# Antibody design against a DUF1311 domain-containing protein

Target, a DUF1311 domain-containing protein: MRAYILTIALALSTSSSFAVSTCDSMPTKNQRMDCWSNLIGDYQREAEEYAFAVQESKKVPANVKHAVEEKHQAISNDANARCRKDELGYPENTCYIQQIQMFKDFTYKQTSKFGVPDKRLN

Starting antibody Fv, numbered sequentially along each chain: VH: EVQLVESGGGLVKPGGSLRLSCAASGFTFYLYDMSWVRQTPEKRLEWVATISRGGDDTYFPDSVQGRFTISRDNAKNSLYLQMNSLRAEDTAVYYCARISSFFMPGGFDSWGQGTTVTVSS VL: DIVMTQTPLSLSVTPGQPASISCKSSQSLLSSNGRTYLNWYLQKPGQSPQLLIYLASRRFSGVPDRFSGSGSGTDFTLKISRVEAEDVGVYYCLQSLNGPPTFGGGTKVEIK

Co-folded model of the target and the binder:
Amino acid sequence: MRAYILTIALALSTSSSFAVSTCDSMPTKNQRMDCWSNLIGDYQREAEEYAFAVQESKKVPANVKHAVEEKHQAISNDANARCRKDELGYPENTCYIQQIQMFKDFTYKQTSKFGVPDKRLN
Amino acid sequence: EVQLVESGGGLVKPGGSLRLSCAASGFTFYLYDMSWVRQTPEKRLEWVATISRGGDDTYFPDSVQGRFTISRDNAKNSLYLQMNSLRAEDTAVYYCARISSFFMPGGFDSWGQGTTVTVSS
Amino acid sequence: DIVMTQTPLSLSVTPGQPASISCKSSQSLLSSNGRTYLNWYLQKPGQSPQLLIYLASRRFSGVPDRFSGSGSGTDFTLKISRVEAEDVGVYYCLQSLNGPPTFGGGTKVEIK
């Protein structure tokens, strides 16, 4: 029990995993959809902030800014093409979040050498 | 491919009611705030209503507040506009529009083909 | 409400020549978060509006690079570097910063 508690405490660095589990435990379908919508909305906001920081940089080359912007706009289409579908025919929520995180990883890889702060974790 | 298809437009007398529907496909509908935007016969574009992705928050301009209601059914990927106490100035093409999720607060990044509402005696 | 004023009301352009459309807002569209909430739309004949430019200067996906947006504060410009036949239609600006989102009155672009 104490080792399990310490494992949970160390896993707090992965707080998104707890939020995902919490959404699926909601009692009604509408509450689960609302929980997921709010959680994914937070990830979308983080991605937008990262993309904006890239666009505002004076050091990032124009072609790199363009590549980041294109990748950012493509997230929804990428999720639709790559993800397994839920019962409504739409990308599974965890896979959608993974596509957002892949955008953040792409953005870090393309822009960190130009001094853009790492926003992959917030 | 994002698709938004409006229906329910028609001819109605002043004081009448209509219900517009919008069928969404090609994107995860419940992750997007949605709006109705209308285009008058003079070709002016006017925002009419917005509903949050969860359906809990709704917003209207003063010109339609209290007469129009916006709703959504996320399980059916559908958006609705209930229009009551219609007036001649409500005559327009009504568009269903998706609010962007990649810049906030977003503009309308996808529009349907529109449905025509004519309010005339 | 923020009033959006577009000029000119119409524009007749020889194919291959540049075009420039102005949009002026009654209040600054610069947010405290550093973003400028000004969009440009094109409505081609018989079609619904389509997004061209967002955040004053960012091209939406699939929009050709001959379209560019510029401006800050209250004064904004959409430029088409070389007008093509498919660019014909009515152009609208939109603000989404404060109050009800409001559109400009439109600028009709024609080929002469």

All structures and binding outcomes here are computed predictions, not measurements.

## Heavy L31T and light R35S

Q: What happens with threonine at heavy L31 in CDR-H1 and serine at light R35 in CDR-L1?

A: Predicted affinity falls sharply. In the starting design, heavy L31 rests against target S37, I40 and Y96, while light R35 forms salt bridges with target E48 and E49 and lies against F52. The variant cannot be placed reliably. Lost hydrophobic contact and lost charge are both plausible causes.

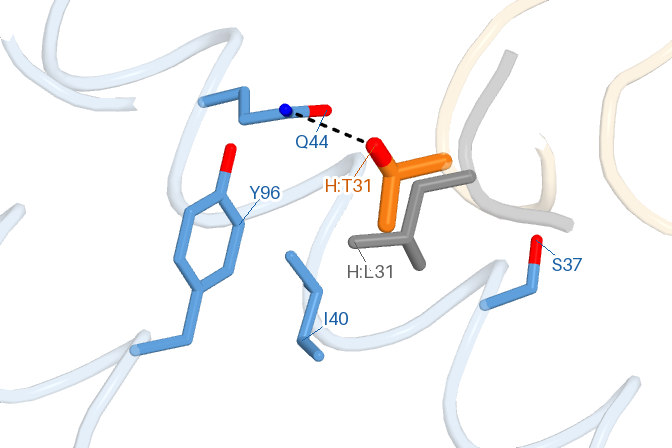
Heavy L31T, with the old side chain gray, the new one orange, and target S37, I40, Q44 and Y96 blue. Here and below, any dashes link polar atoms that lie close in one sampled model; the text follows the consensus of the predictions, so the two can differ.

## Light R35Q

Q: Can glutamine stand in for arginine at light R35?

A: This variant is far less likely to bind, by the model, and its position on the target is uncertain. Glutamine is long and polar but neutral, which suggests that target E48 and E49 need a positively charged partner.

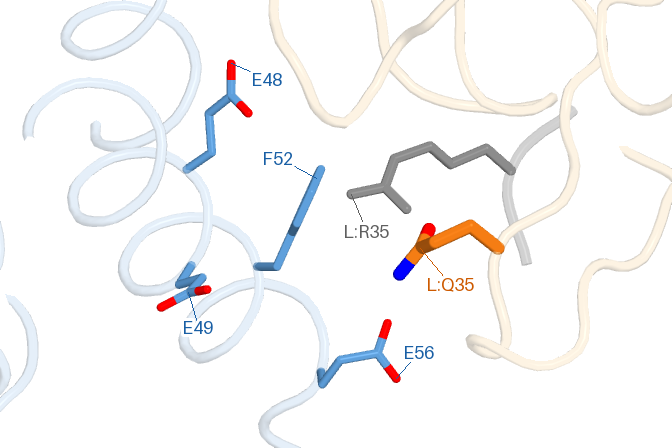
Light R35Q beside target E48, E49 and F52.

## Heavy Y32T

Q: How does threonine fare at heavy Y32 in CDR-H1?

A: It is predicted to impair binding. The tyrosine hydrogen-bonds to target S76. Threonine also has a hydroxyl but is probably too short to reach, though there is no dependable structure to confirm this.

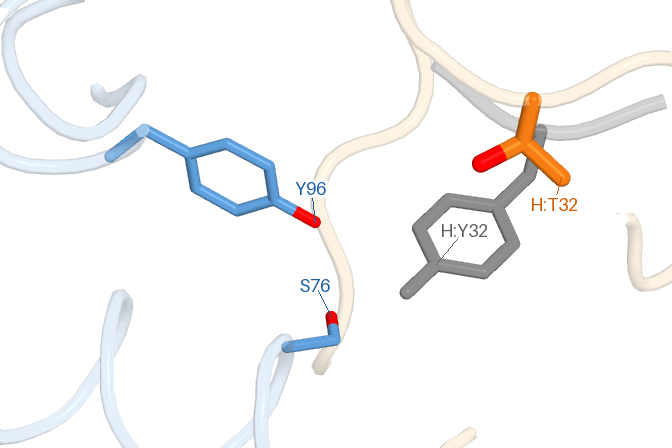
Heavy Y32T with target S76 and Y96.

## Heavy S101F

Q: What does phenylalanine do at heavy S101 in CDR-H3?

A: The modelled interface deteriorates badly. Serine only grazes target Q44, and with phenylalanine no convincing complex emerges. A large nonpolar ring may crowd this polar spot.

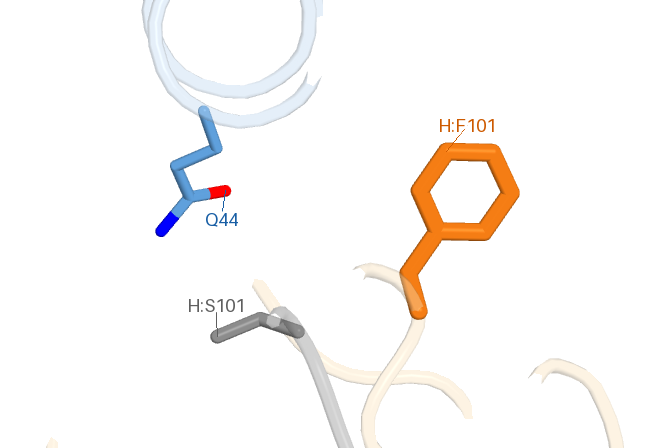
Heavy S101F next to target Q44.

## Heavy F27W and light R35Y

Q: What if heavy F27 in CDR-H1 becomes tryptophan and light R35 becomes tyrosine?

A: Predicted affinity drops steeply, and the antibody's placement becomes unreliable. Heavy F27 has only marginal contact with target S76 and Y90, whereas light R35 pairs with target E48 and E49. Losing the charge is a likely cause, but the larger heavy-chain ring could also contribute.

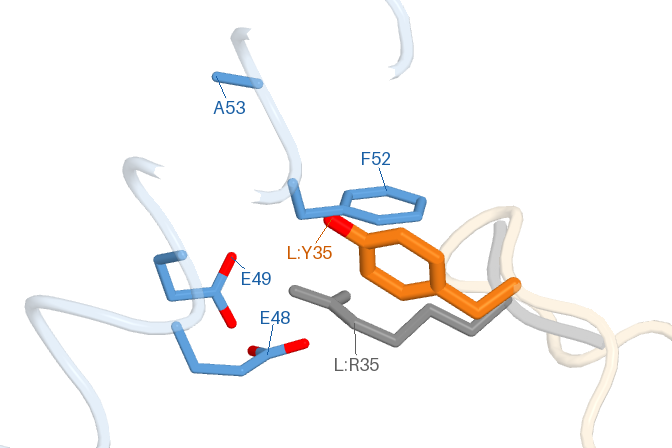
Light R35Y, laid onto the earlier design's pose, with target E48, E49 and F52.

## Light R35Y

Q: How does light R35Y behave on its own?

A: It is predicted to impair binding severely, even without the heavy-chain change, and yields no trustworthy arrangement. Tyrosine could in principle lie against target F52, but it cannot replace arginine's salt bridges. The starting design remains the current lead.

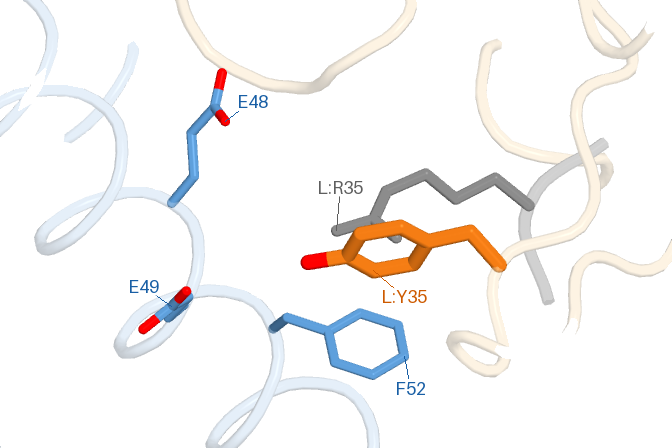
Light R35Y near target E48, E49 and F52.

## Light S61N

Q: What follows from putting asparagine at light S61 in CDR-L2?

A: Predicted affinity rises greatly, and this variant becomes the current lead. Serine hydrogen-bonds to target Q73 through its backbone. Asparagine keeps that bond, adds a hydrogen bond to the backbone of target E70, and settles against E70 and Q73. Its longer amide side chain seems to reach a part of the helix that serine cannot. Elsewhere, heavy Y30 gains packing with target S37 and Y90.

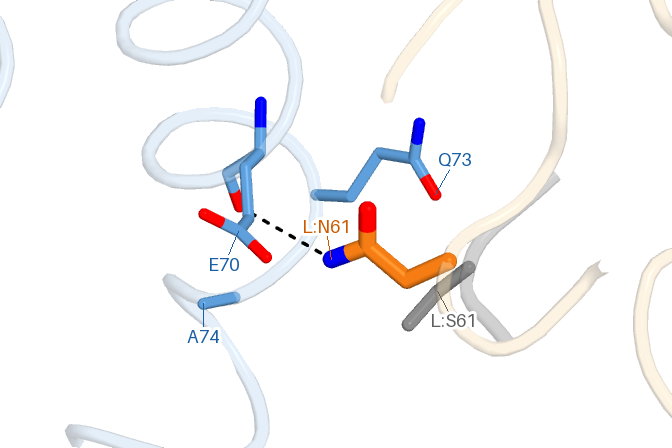
Light S61N alongside target E70, Q73 and A74.

## Heavy M104F and light R59Y

Q: With light N61 in place, what comes of phenylalanine at heavy M104 in CDR-H3 and tyrosine at light R59 in CDR-L2?

A: The modelled interface improves, and both changes join the current lead. Methionine contacts target R45, while phenylalanine spreads across Q44, R45 and E48, probably covering their nonpolar stems. Light Y59 retains the backbone hydrogen bond to target Q73 and adds another to E69. Heavy R53 gains a hydrogen bond to the backbone of target S37 as heavy Y30 loses its hold on that residue. Neither change can be credited separately.

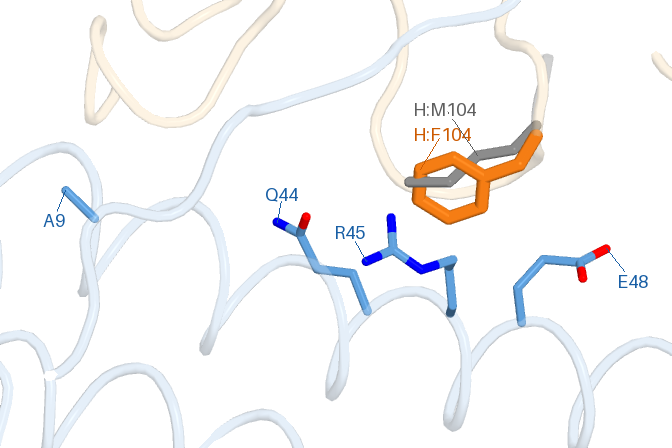
Heavy M104F with target Q44, R45 and E48.

## Light G34E

Q: Does glutamate at light G34 in CDR-L1 make a difference?

A: Predicted affinity is about the same, so the current lead keeps glycine. Glutamate leans on target F52, which glycine scarcely reaches. Any benefit may be offset by bringing a negative charge near the target's glutamates.

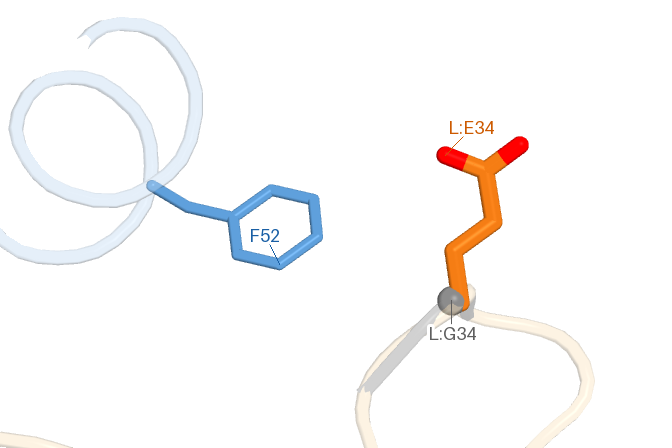
Light G34E beside target F52.

## Heavy F102R and light Y59L

Q: What is the effect of arginine at heavy F102 in CDR-H3 together with leucine at light Y59?

A: By the model, the variant is much less likely to bind, and it has no well-defined placement. Heavy F102 sits against target H72 and Q73, where a flexible, charged side chain may replace a ring poorly. Light Y59 bonds through its backbone, which leucine could preserve, but either change may be responsible.

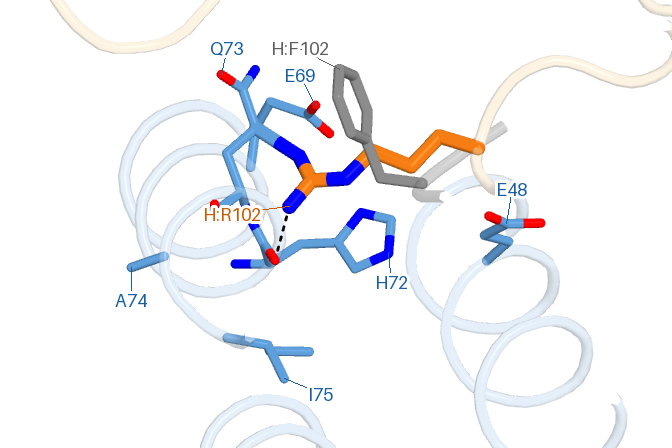
Heavy F102R among target E69, H72 and Q73.

## Heavy P105L

Q: How does the design respond to leucine at heavy P105 in CDR-H3?

A: The modelled interface deteriorates markedly. Neither residue touches the target consistently, yet the antibody shifts: heavy F103 comes against target E48, and light R35 loses its salt bridge to that glutamate. Proline's rigid backbone may hold the loop in a shape that supports neighbouring contacts.

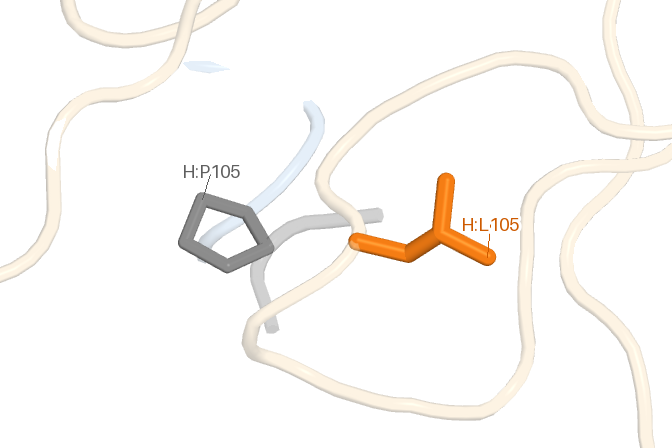
Heavy P105L, with the old binder laid onto the new pose and no target residue close enough to draw.

## Heavy S101D

Q: What about aspartate at heavy S101?

A: It is predicted to improve binding and is carried into the current lead. Serine's glancing contact with target Q44 becomes a hydrogen bond, and heavy Y30 regains packing with target S37. A compact carboxylate appears to suit glutamine's amide in a way that phenylalanine does not.

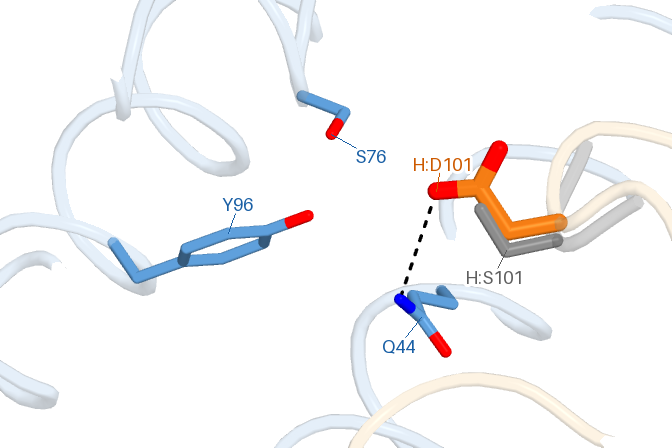
Heavy S101D with target Q44, S76 and Y96.

## Heavy F102Q and light R58K

Q: Where do glutamine at heavy F102 and lysine at light R58 in CDR-L2 leave the design?

A: Predicted affinity falls far below that of the current lead, with no reliable complex to inspect. Glutamine removes the ring that meets target H72 and Q73. Lysine keeps the charge but lacks the broad tip of arginine, which contacts target Q55 and E69. Both variants that replace heavy F102 fare poorly, hinting that the ring matters, although neither isolates it.

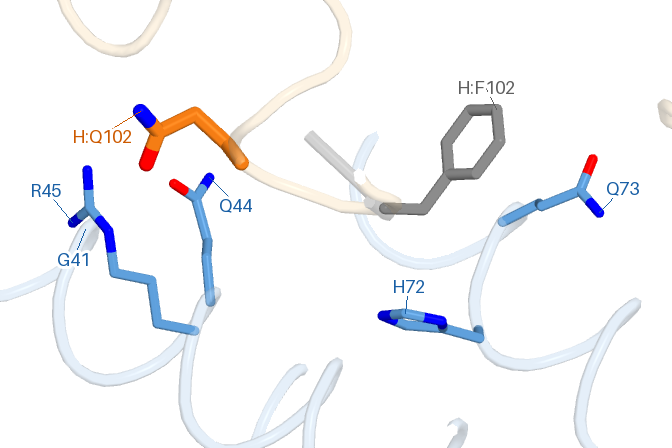
Heavy F102Q, laid onto the earlier design's pose, near target Q44, H72 and Q73.

## Heavy Y30L

Q: What happens when heavy Y30 in CDR-H1 becomes leucine?

A: The variant is about as likely to bind, by the model, and the current lead stays. Tyrosine contacts target M33, S37 and Y90 and hydrogen-bonds to N93. Leucine keeps only the Y90 contact, suggesting that this packing matters more than the rest.

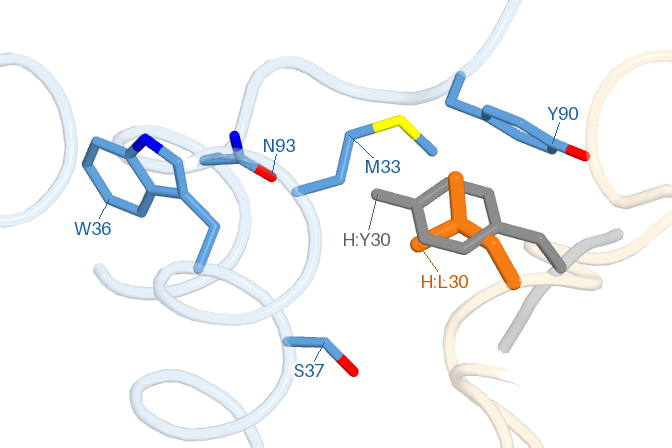
Heavy Y30L amid target M33, S37, Y90 and N93.

## Heavy Y30S

Q: And if heavy Y30 becomes serine?

A: This change is predicted to impair binding strongly, leaving the antibody's position in doubt. Serine retains a hydroxyl but probably lacks the bulk to meet target Y90 as tyrosine and leucine do.

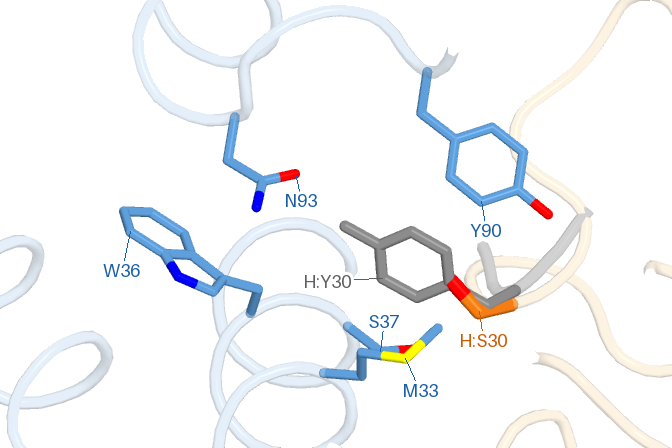
Heavy Y30S, laid onto the earlier design's pose, with target M33, S37, Y90 and N93.

## Light N33Y and light R35Y

Q: How do tyrosines at both light N33 and light R35 in CDR-L1 perform?

A: The modelled interface deteriorates severely, and the antibody moves on the target. Light N33 only skims target F52, and its replacement merely brushes F52 and I5. Light Y35 still lies against target F52 but has no salt bridges to E48 and E49. Along with the earlier changes at light R35, this suggests that packing cannot make up for the charge.

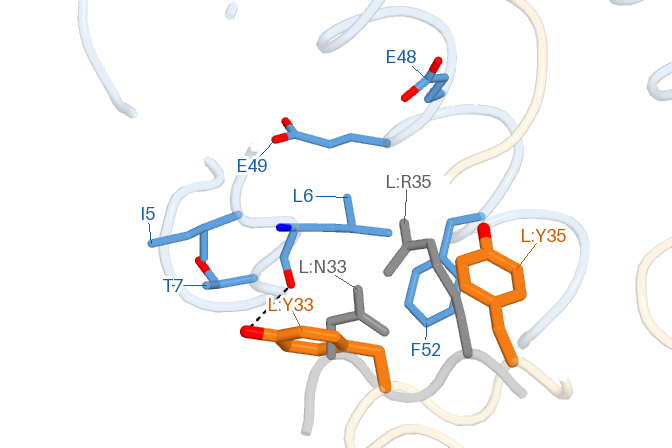
Light R35Y and N33Y with target I5, E48, E49 and F52.

## Heavy Y30T

Q: What does threonine do at heavy Y30?

A: Predicted affinity falls a long way, and no credible bound arrangement appears. Like serine, threonine is probably too short and polar to reproduce tyrosine's packing, particularly with target Y90.

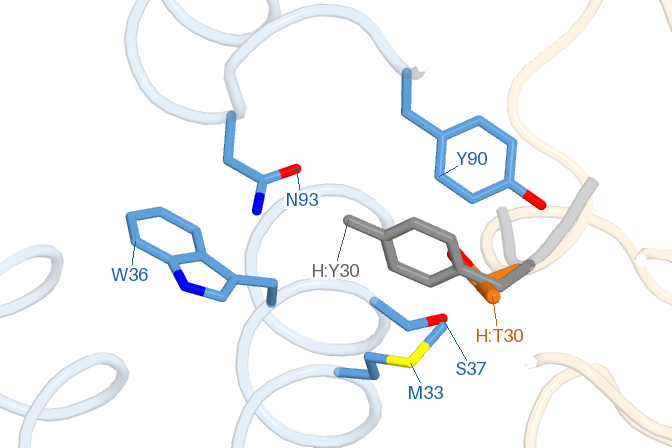
Heavy Y30T, laid onto the earlier design's pose, beside target M33, S37, Y90 and N93.

## The overall best design

The best design carries heavy S101D and M104F with light R59Y and S61N. Its predicted affinity is far above that of the starting design, and its interface is modelled with confidence.

Its sequence: VH: EVQLVESGGGLVKPGGSLRLSCAASGFTFYLYDMSWVRQTPEKRLEWVATISRGGDDTYFPDSVQGRFTISRDNAKNSLYLQMNSLRAEDTAVYYCARISDFFFPGGFDSWGQGTTVTVSS VL: DIVMTQTPLSLSVTPGQPASISCKSSQSLLSSNGRTYLNWYLQKPGQSPQLLIYLASRYFNGVPDRFSGSGSGTDFTLKISRVEAEDVGVYYCLQSLNGPPTFGGGTKVEIK

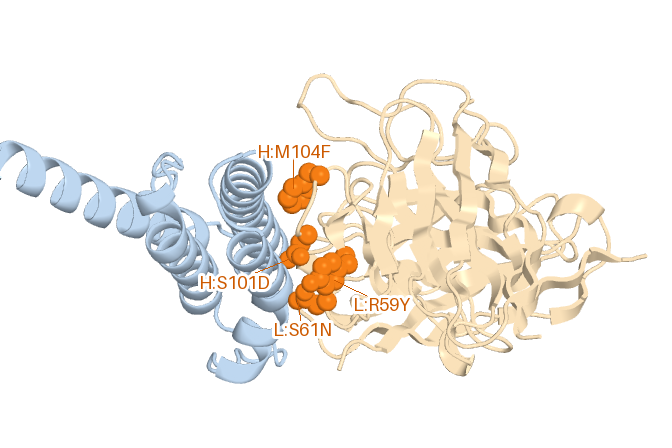
The whole final complex, with the target pale blue, the binder pale orange and the side chains that differ from the start as orange spheres.

## What this target wants from a binder

On the light chain, the predictions favor arginine at 35, facing target E48, E49 and F52, and asparagine at 61, reaching target E70 and Q73. Light Y54, R58 and Y59 add contacts around target E69 and Q73.

On the heavy chain, they favor a sizeable hydrophobic or aromatic side chain at 30 against target Y90, tyrosine at 32 for target S76, a compact hydrogen-bond acceptor such as aspartate at 101 for target Q44, and proline at 105, apparently for loop shape. Heavy L31, F102 and F104 supply nonpolar packing against the target's helices, though the evidence for them, as for light R58 and Y59, comes only from paired changes.

The predictions argue against neutral replacements for light R35, small polar residues at heavy 30, a short side chain at heavy 32, a bulky ring at heavy 101 and leucine at heavy 105. Added contact alone, as with light G34E, need not raise predicted affinity.